# Reading an antibody interface on a DUF4189 domain, mutant by mutant

The target is a DUF4189 domain-containing protein from Pseudomonadota.

Target sequence: MRESRYGAVAVYFTNGLWDSRKMFASVHGINSVQRARQMALQACNRKSGRTCKIYFDYGNQCASVVMGQSSQGLEGFPGLSTQRGQAALDAMQKCLAANAKGCEFVMQEECSLPIY

Starting antibody Fv, heavy chain (HC) and light chain (LC), each numbered sequentially: VH: QVQLQQSDAELVKPGASVKISCKASGYNLIFSQMHWVKQKPEQGLEWIGYIDFFDDKTKYNEKFKGKATLTADKSSSTAYMQLNSLTSEDSAVYFCKMNTNGYWGQGTTLTVSS VL: DIVMTQSQKFMSTSLGNRVSVTCKASQNVRNRVAWFQQKPGQSPKTLIYSASNRASGVPDRFTGSGSGTDFTLTINNVQSEDLAEYFCQQAYSVPLTFGGGTKLEIK

Predicted structure:
């Protein structure tokens, strides 16, 4: 039987006029979405020394995040796909389509694909 | 597509308070600030302040401290500006604006009249 | 507070001409300047950010230049729809401040 796997991404972010502070932490391959969220928050809190929040969670997919500077300011572009390698492409394509500058991975592709 | 939808025009009496809303759609707000700007007829634009959607921290123009209070409801993707102790000097169009350089709301006209 | 000065309150031009709207900051704001267009009865629209970057969907005839204290918005090949008021804004320090605006008329 197919066994679902989950991931989660947590973030600490502040956006000043001059500078922003951003810290990401993620987990993948977890058998419960609730546990994935808890683990991501804990990892982010340890890494940042701050109180993080969940950016998103996902199941049975790969995920990646690109950030870039658009006319809206600093933006995140999450990519998701059931196919390996396609989440990273999806994230980068979204950043480029927004005509953002400095599109850069802040979360390399990670996969939480089901186990058979 | 980012869209900022503001609440309808208000006609109020001096001394009252009003709460103007700005709902964002088509955009993840976790990395965003909502800025507020005042425009009076025949006058320029004045920046009121911002609220950060991540942590609800605010920054205010000193001119508007005590006059304006900025809040946000992340679950509805809505920012609010409350204006207190209204006088005729508060009659203006008020805009929300996403971040420093982003999209502008359509504006909310406030008329303070006795 | 940083004062943003647009010395030209009104400008008049003809279709197809080039016009330059200027903005001077009272202190160095690096490239932290944006330009907005406000057509009559409408909300402002972002044209330029970071002094020279065109916002999405803005025609190529709008260009921004300058750094430090002196900034220019140039409109080439002026079209009838460019009838508007133009504002600069600094986002270098709080409070954010706007220029007084320049109204462009088309003869």

Every structure and every verdict on binding below is computed, not measured in a laboratory.

## HC Tyr50Asn with HC Asp52Asn

What happens when two neighbors in CDR-H2, an aromatic tyrosine and a charged aspartate, both become asparagine?

Result: the double mutant is strongly disfavored by the calculation, so the starting design remains the baseline. Both original residues make only slight contact with target Asn15, and the mutant has no reliable predicted pose to compare. Such light contacts don't explain so large a loss, and the two changes can't be separated.

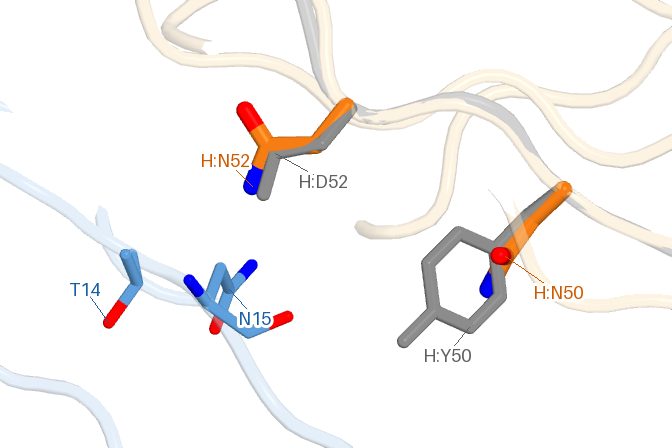
Close-up of HC Tyr50Asn and HC Asp52Asn near target Thr14 and Asn15, with the old side chains gray, the new ones orange and the target blue; the mutant is laid onto the earlier pose. These views use one predicted model apiece and draw its polar contacts as dashes; some don't hold up in repeat predictions, and the text doesn't count them.

## HC Tyr103Thr

Near the end of CDR-H3, Tyr103 lies against target Gln72. Can a much smaller, polar threonine take its place?

Result: this mutant is predicted to improve binding and becomes the baseline. Tyrosine's packing gives way to two hydrogen bonds with target Gln72, one of them from the threonine's own backbone. HC Val2 now also touches Gln72, while LC Val94 loses its contact with target Leu17. A likely reason is that a small polar residue suits the polar glutamine better than a bulky ring does. As the only change, Tyr103Thr earns the credit itself.

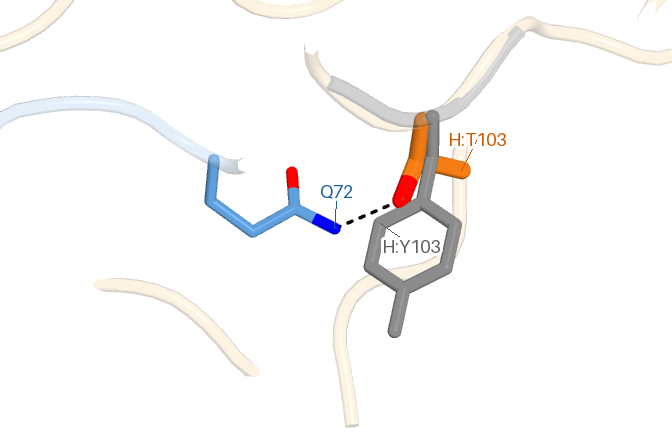
Close-up of HC Tyr103Thr beside target Gln72.

## HC Phe31Val with HC Ser32Lys

In CDR-H1, Phe31 sits among target Val11, Phe13, Phe24, Tyr55 and Met67, while Ser32 next door has no lasting contact. What if the first shrinks to valine and the second becomes a positively charged lysine?

Result: the pair is disfavored by the calculation, and the baseline stands. Lys32 does form a salt bridge with target Glu75, but Val31 reaches only Val11 and Phe13. Valine is probably too small to fill the space phenylalanine occupies, and the new charge pairing doesn't make up the difference. The separate effect of each change remains unknown.

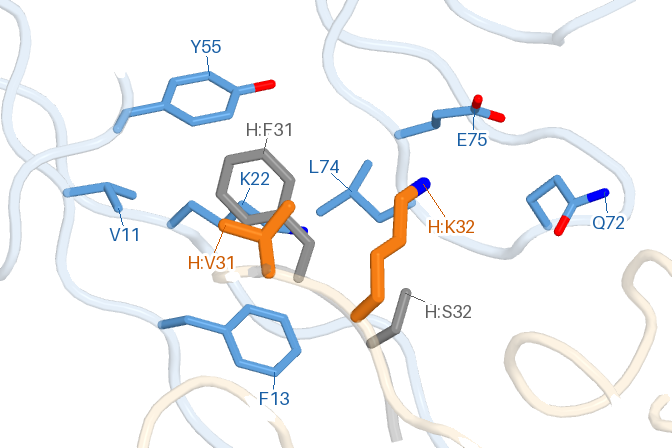
Close-up of HC Phe31Val and HC Ser32Lys, with target Val11, Phe13, Tyr55 and Glu75 among the residues drawn.

## HC Phe31Leu with LC Tyr92Trp

Would leucine, larger than valine but not aromatic, serve at HC position 31? In the same mutant, Tyr92 of CDR-L3, which packs against target Trp18 and hydrogen-bonds to it through its backbone, becomes tryptophan.

Result: the calculation sees no real difference, and the baseline is kept. Leu31 holds on to target Val11, Phe13 and Tyr55 but loses Phe24 and Met67. LC Trp92 still packs against Trp18, without the backbone hydrogen bond. Leucine's greater reach may explain why this mutant fares better than the one with valine, though the partner changes differ too.

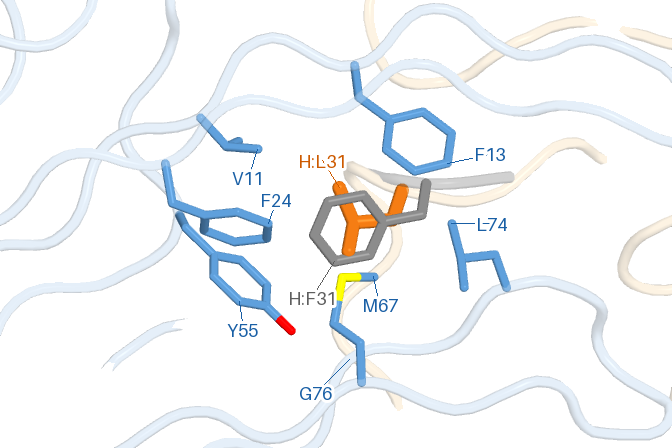
Close-up of HC Phe31Leu, with target Val11, Phe13, Phe24, Tyr55 and Met67 among the residues drawn.

## HC Met98Lys with LC Tyr92Asp

Met98 in CDR-H3 only grazes target Gln72. What if it becomes lysine, while LC Tyr92, beside target Trp18, becomes aspartate?

Result: the pair is favored by the calculation, and both changes enter the baseline. Lys98 now packs along Gln72, a plausible gain from placing a long, polar-ended side chain near a polar residue. On the light chain, Asp92 gives up most of the contact with Trp18, so the benefit doesn't obviously come from there. HC Tyr27 also loses its contacts with target Gln72 and Glu75. The contacts point toward lysine, but no mutant tests it alone.

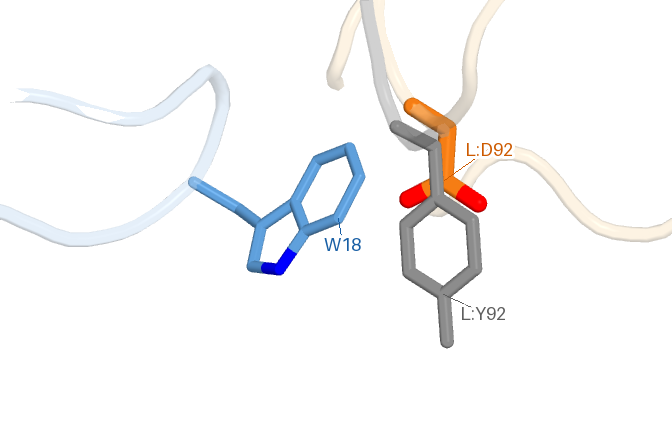
Close-up of LC Tyr92Asp beside target Trp18.

## HC Gly102Leu with LC Tyr49Phe

Gly102 in CDR-H3 shares a backbone-to-backbone hydrogen bond with target Ser71, and the framework residue LC Tyr49 packs on target Ser70 and Ser71. Can the glycine take on a bulky leucine while the tyrosine loses its hydroxyl?

Result: binding is predicted to be severely impaired, and the baseline doesn't move. No trustworthy pose emerges, so the new contacts can't be read. Leucine's bulk, where there was no side chain at all, is a reasonable suspect, but this mutant can't separate it from the change at LC Tyr49.

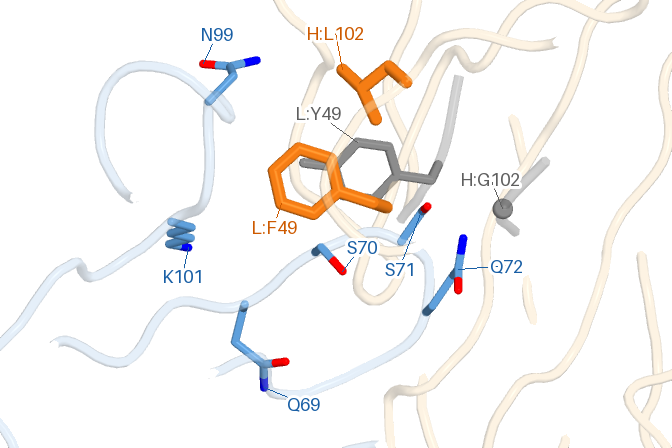
Close-up of HC Gly102Leu and LC Tyr49Phe, with target Ser70, Ser71 and Gln72 among the residues drawn.

## HC Phe54Glu with LC Asp92Asn

Phe54 in CDR-H2 packs on target Val11, Tyr12, Phe13 and Lys53, and its backbone hydrogen-bonds to Lys53. Could a negative glutamate do better near that positive lysine? Here LC Asp92 also becomes asparagine.

Result: the mutant is strongly disfavored, leaving the baseline as it was. Glu54 keeps only its packing on Tyr12 and shows no salt bridge to target Lys53. Asn92 regains a backbone hydrogen bond to target Trp18, yet the whole still fares badly. Glutamate likely can't replace the broad aromatic surface of phenylalanine, although the light-chain change may contribute.

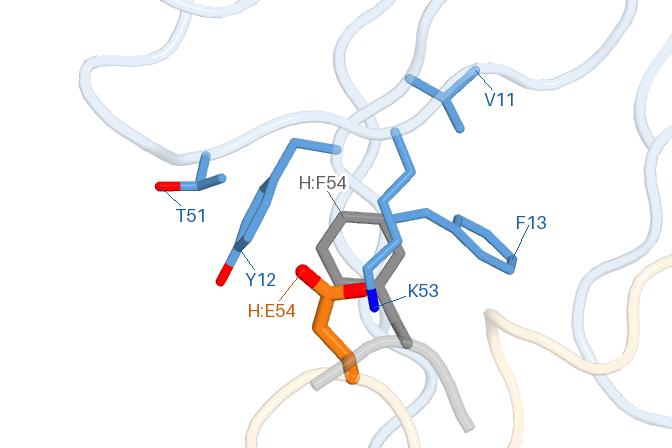
Close-up of HC Phe54Glu, with target Val11, Tyr12, Phe13 and Lys53 among the residues drawn.

## HC Asn101Ser with LC Ser56Leu

Asn101 in CDR-H3 packs on target Ser71, while Ser56 in CDR-L2 has no steady partner. What do a shorter serine and a greasy leucine do in their places?

Result: together they are predicted to improve binding, and both join the baseline. The Ser101 side chain hydrogen-bonds to the backbone of target Ser71, and Leu56 packs on target Ala98. Nearby, HC Lys98 gains a hydrogen bond to the backbone of Gln72, and HC Asn99 packs on Gln72 and Gly73. Leucine plausibly suits alanine because both are nonpolar, but the gain belongs to the pair.

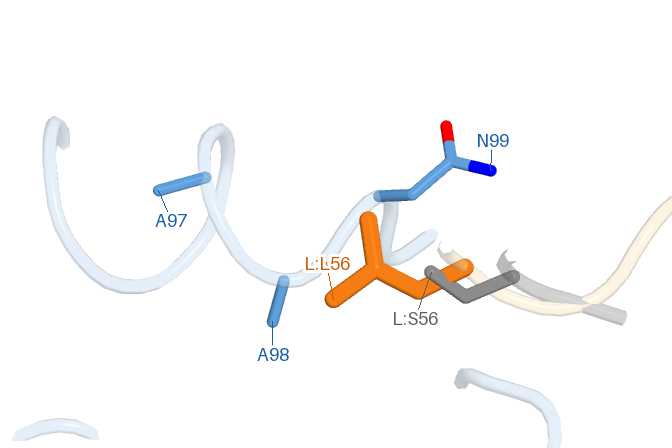
Close-up of LC Ser56Leu near target Ala97, Ala98 and Asn99.

## HC Gly102Ser

Is even a small side chain tolerated at HC Gly102? Serine is tried here alone.

Result: the calculation strongly disfavors it, and the baseline is unchanged. The backbone hydrogen bond to target Ser71 disappears, Ser102 finds no steady contact, and the whole predicted pose shifts. Since nothing else changes, the loss is serine's own; perhaps this spot has little room for any side chain.

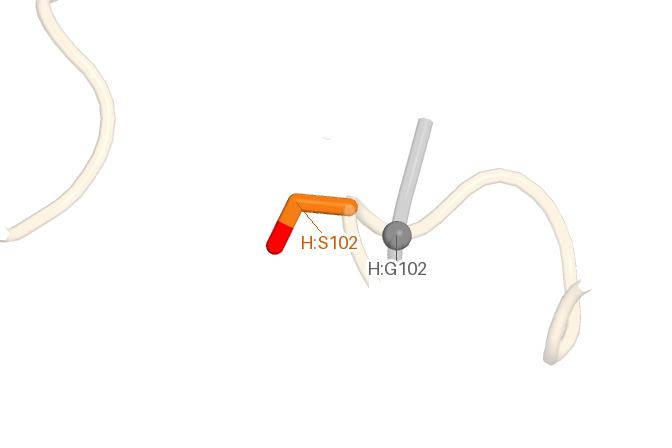
Close-up of HC Gly102Ser, with the old binder laid onto the new pose and no target residue near enough to be drawn.

## HC Tyr27Asp with HC Phe53Asp

Two aromatics at the edge of the interface, Tyr27 in CDR-H1 and Phe53 in CDR-H2, become aspartate. Does negative charge help here?

Result: the double mutant is predicted to bind far worse, so the baseline holds. In the baseline, Tyr27 has no steady contact and Phe53 only brushes target Lys53. With no dependable pose for the mutant, these contacts don't account for the size of the loss. Asp27 would lie near the acidic target Glu75, where like charges may repel, but that is only a possibility.

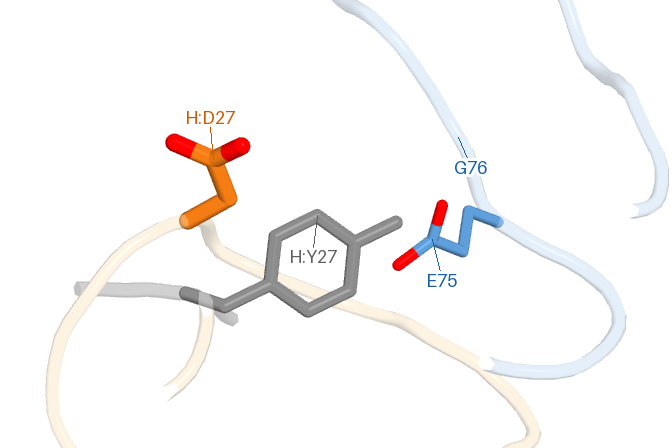
Close-up of HC Tyr27Asp near target Glu75 and Gly76, with the mutant laid onto the earlier pose.

## HC Asn28Ser with LC Leu96Ala

Asn28 in CDR-H1 lightly touches target Tyr55, and Leu96 in CDR-L3 packs on target Leu17. Can both be trimmed?

Result: the pair is disfavored, and the baseline stays put. Ser28 touches Tyr55 as lightly as before, and Ala96 still reaches Leu17, though a smaller side chain probably covers it less well. Farther off, HC Lys98 loses its hydrogen bond to the Gln72 backbone and HC Asn99 its packing there. Neither change can be blamed alone.

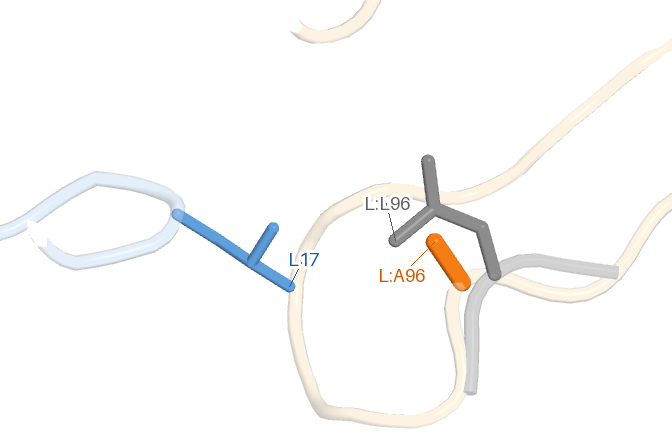
Close-up of LC Leu96Ala beside target Leu17.

## HC Ile30Gln with HC Phe31Tyr

What if the greasy pair in CDR-H1 turns more polar, with glutamine at 30 and tyrosine at 31?

Result: the calculation strongly disfavors this mutant, and the baseline remains. Both new side chains hydrogen-bond to the backbone of target Tyr55. In exchange, Ile30's packing on Tyr55 is lost, and Tyr31 no longer reaches target Phe24, Met67 or Gly76. Added polarity probably sits poorly in this largely nonpolar patch, though the two changes remain entangled.

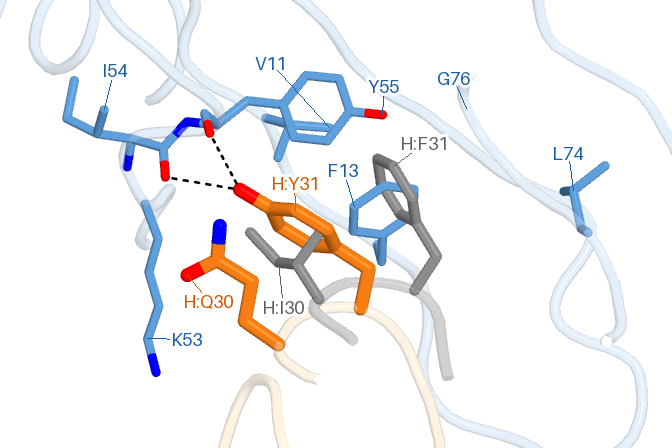
Close-up of HC Ile30Gln and HC Phe31Tyr, with target Val11, Phe13 and Tyr55 among the residues drawn.

## HC Gly102Val

Could a nonpolar, branched side chain work at HC Gly102 where serine is the other single change tested?

Result: valine is also predicted to impair binding severely, and the baseline is retained. Val102 packs on target Ser71 and Gln72, but the backbone hydrogen bond to Ser71 is gone and the pose shifts. HC Lys98 loses its salt bridge with target Glu75 as well. The added bulk probably disturbs the close backbone approach that glycine allows.

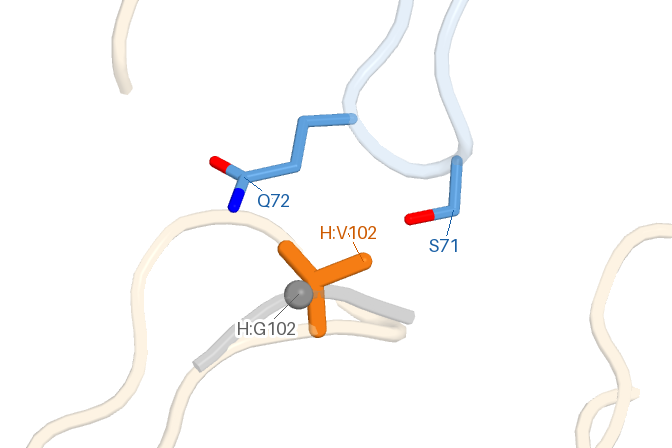
Close-up of HC Gly102Val near target Ser71 and Gln72.

## HC Lys98Leu with HC Asn99Leu

In CDR-H3, Lys98 pairs with target Glu75, and both Lys98 and Asn99 hydrogen-bond to the backbone of target Gln72. Can two leucines stand in for them?

Result: binding is predicted to suffer greatly, and the baseline is kept. No firm pose is available for the mutant. Still, leucine's side chain can neither pair with Glu75 nor form hydrogen bonds, which is a likely reason for the loss. How much each position matters is left open.

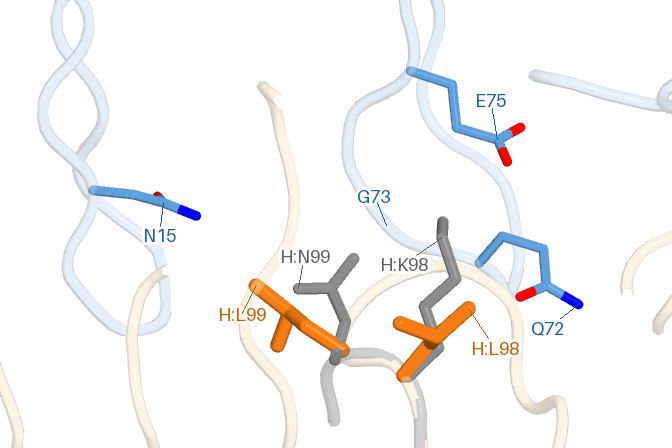
Close-up of HC Lys98Leu and HC Asn99Leu near target Asn15, Gln72, Gly73 and Glu75, with the mutant laid onto the earlier pose.

## HC Asn28Gln with HC Gln33Leu

Gln33 in CDR-H1 hydrogen-bonds through its side chain to the backbone of target Gly16. What if it becomes leucine, while Asn28 lengthens to glutamine?

Result: the pair is strongly disfavored, and the baseline doesn't change. The mutant lacks a dependable pose, but leucine's side chain can't make Gln33's hydrogen bond, which may be much of the problem. Asn28 only skims target Tyr55, though its part can't be ruled out.

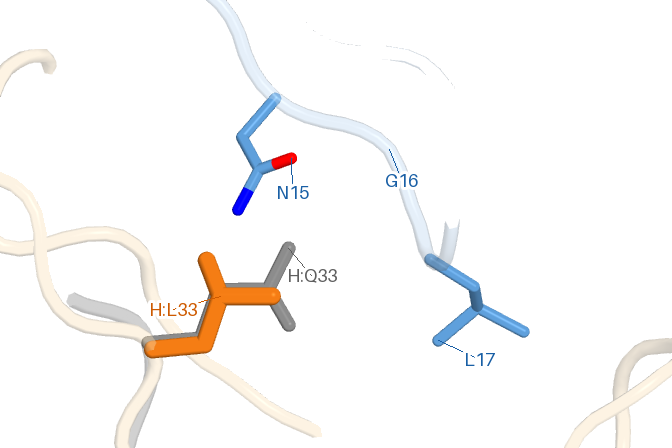
Close-up of HC Gln33Leu near target Asn15, Gly16 and Leu17, with the mutant laid onto the earlier pose.

## The final design

The best design carries HC Met98Lys, HC Asn101Ser, HC Tyr103Thr, LC Ser56Leu and LC Tyr92Asp. The calculation strongly favors it over the start, with a confident predicted interface.

Final design: VH: QVQLQQSDAELVKPGASVKISCKASGYNLIFSQMHWVKQKPEQGLEWIGYIDFFDDKTKYNEKFKGKATLTADKSSSTAYMQLNSLTSEDSAVYFCKKNTSGTWGQGTTLTVSS VL: DIVMTQSQKFMSTSLGNRVSVTCKASQNVRNRVAWFQQKPGQSPKTLIYSASNRALGVPDRFTGSGSGTDFTLTINNVQSEDLAEYFCQQADSVPLTFGGGTKLEIK

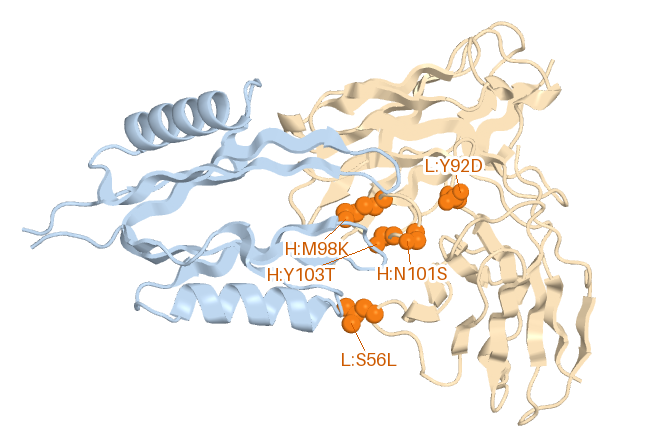
The whole final complex, with the target pale blue, the binder pale orange and the side chains that differ from the start shown as orange spheres.

## What this target wants from a binder

The predictions favor a large nonpolar side chain at HC position 31, set among target Val11, Phe13, Phe24, Tyr55 and Met67. Phenylalanine is kept, leucine looks equivalent in a paired test, and the mutants with valine or tyrosine do worse. HC Phe54 belongs to the same nonpolar contact, and glutamate looks like a poor substitute.

CDR-H3 calls for a different chemistry against target Ser71, Gln72 and Glu75. Threonine at HC 103 is supported by a single change. Lysine at 98, asparagine at 99 and serine at 101 fit the polar surroundings, but their evidence comes from paired changes. HC Gly102 is the clearest position to leave alone: serine and valine each fail there in the predictions without any partner change.

HC Gln33 is best kept polar, as far as one paired test can show. On the light chain, leucines at 56 and 96 suit target Ala98 and Leu17, again with shared credit. LC position 92 remains unsettled. Above all, the predictions advise against trading nonpolar packing for charge at HC 54, or polar contacts for grease at HC 98 and 99.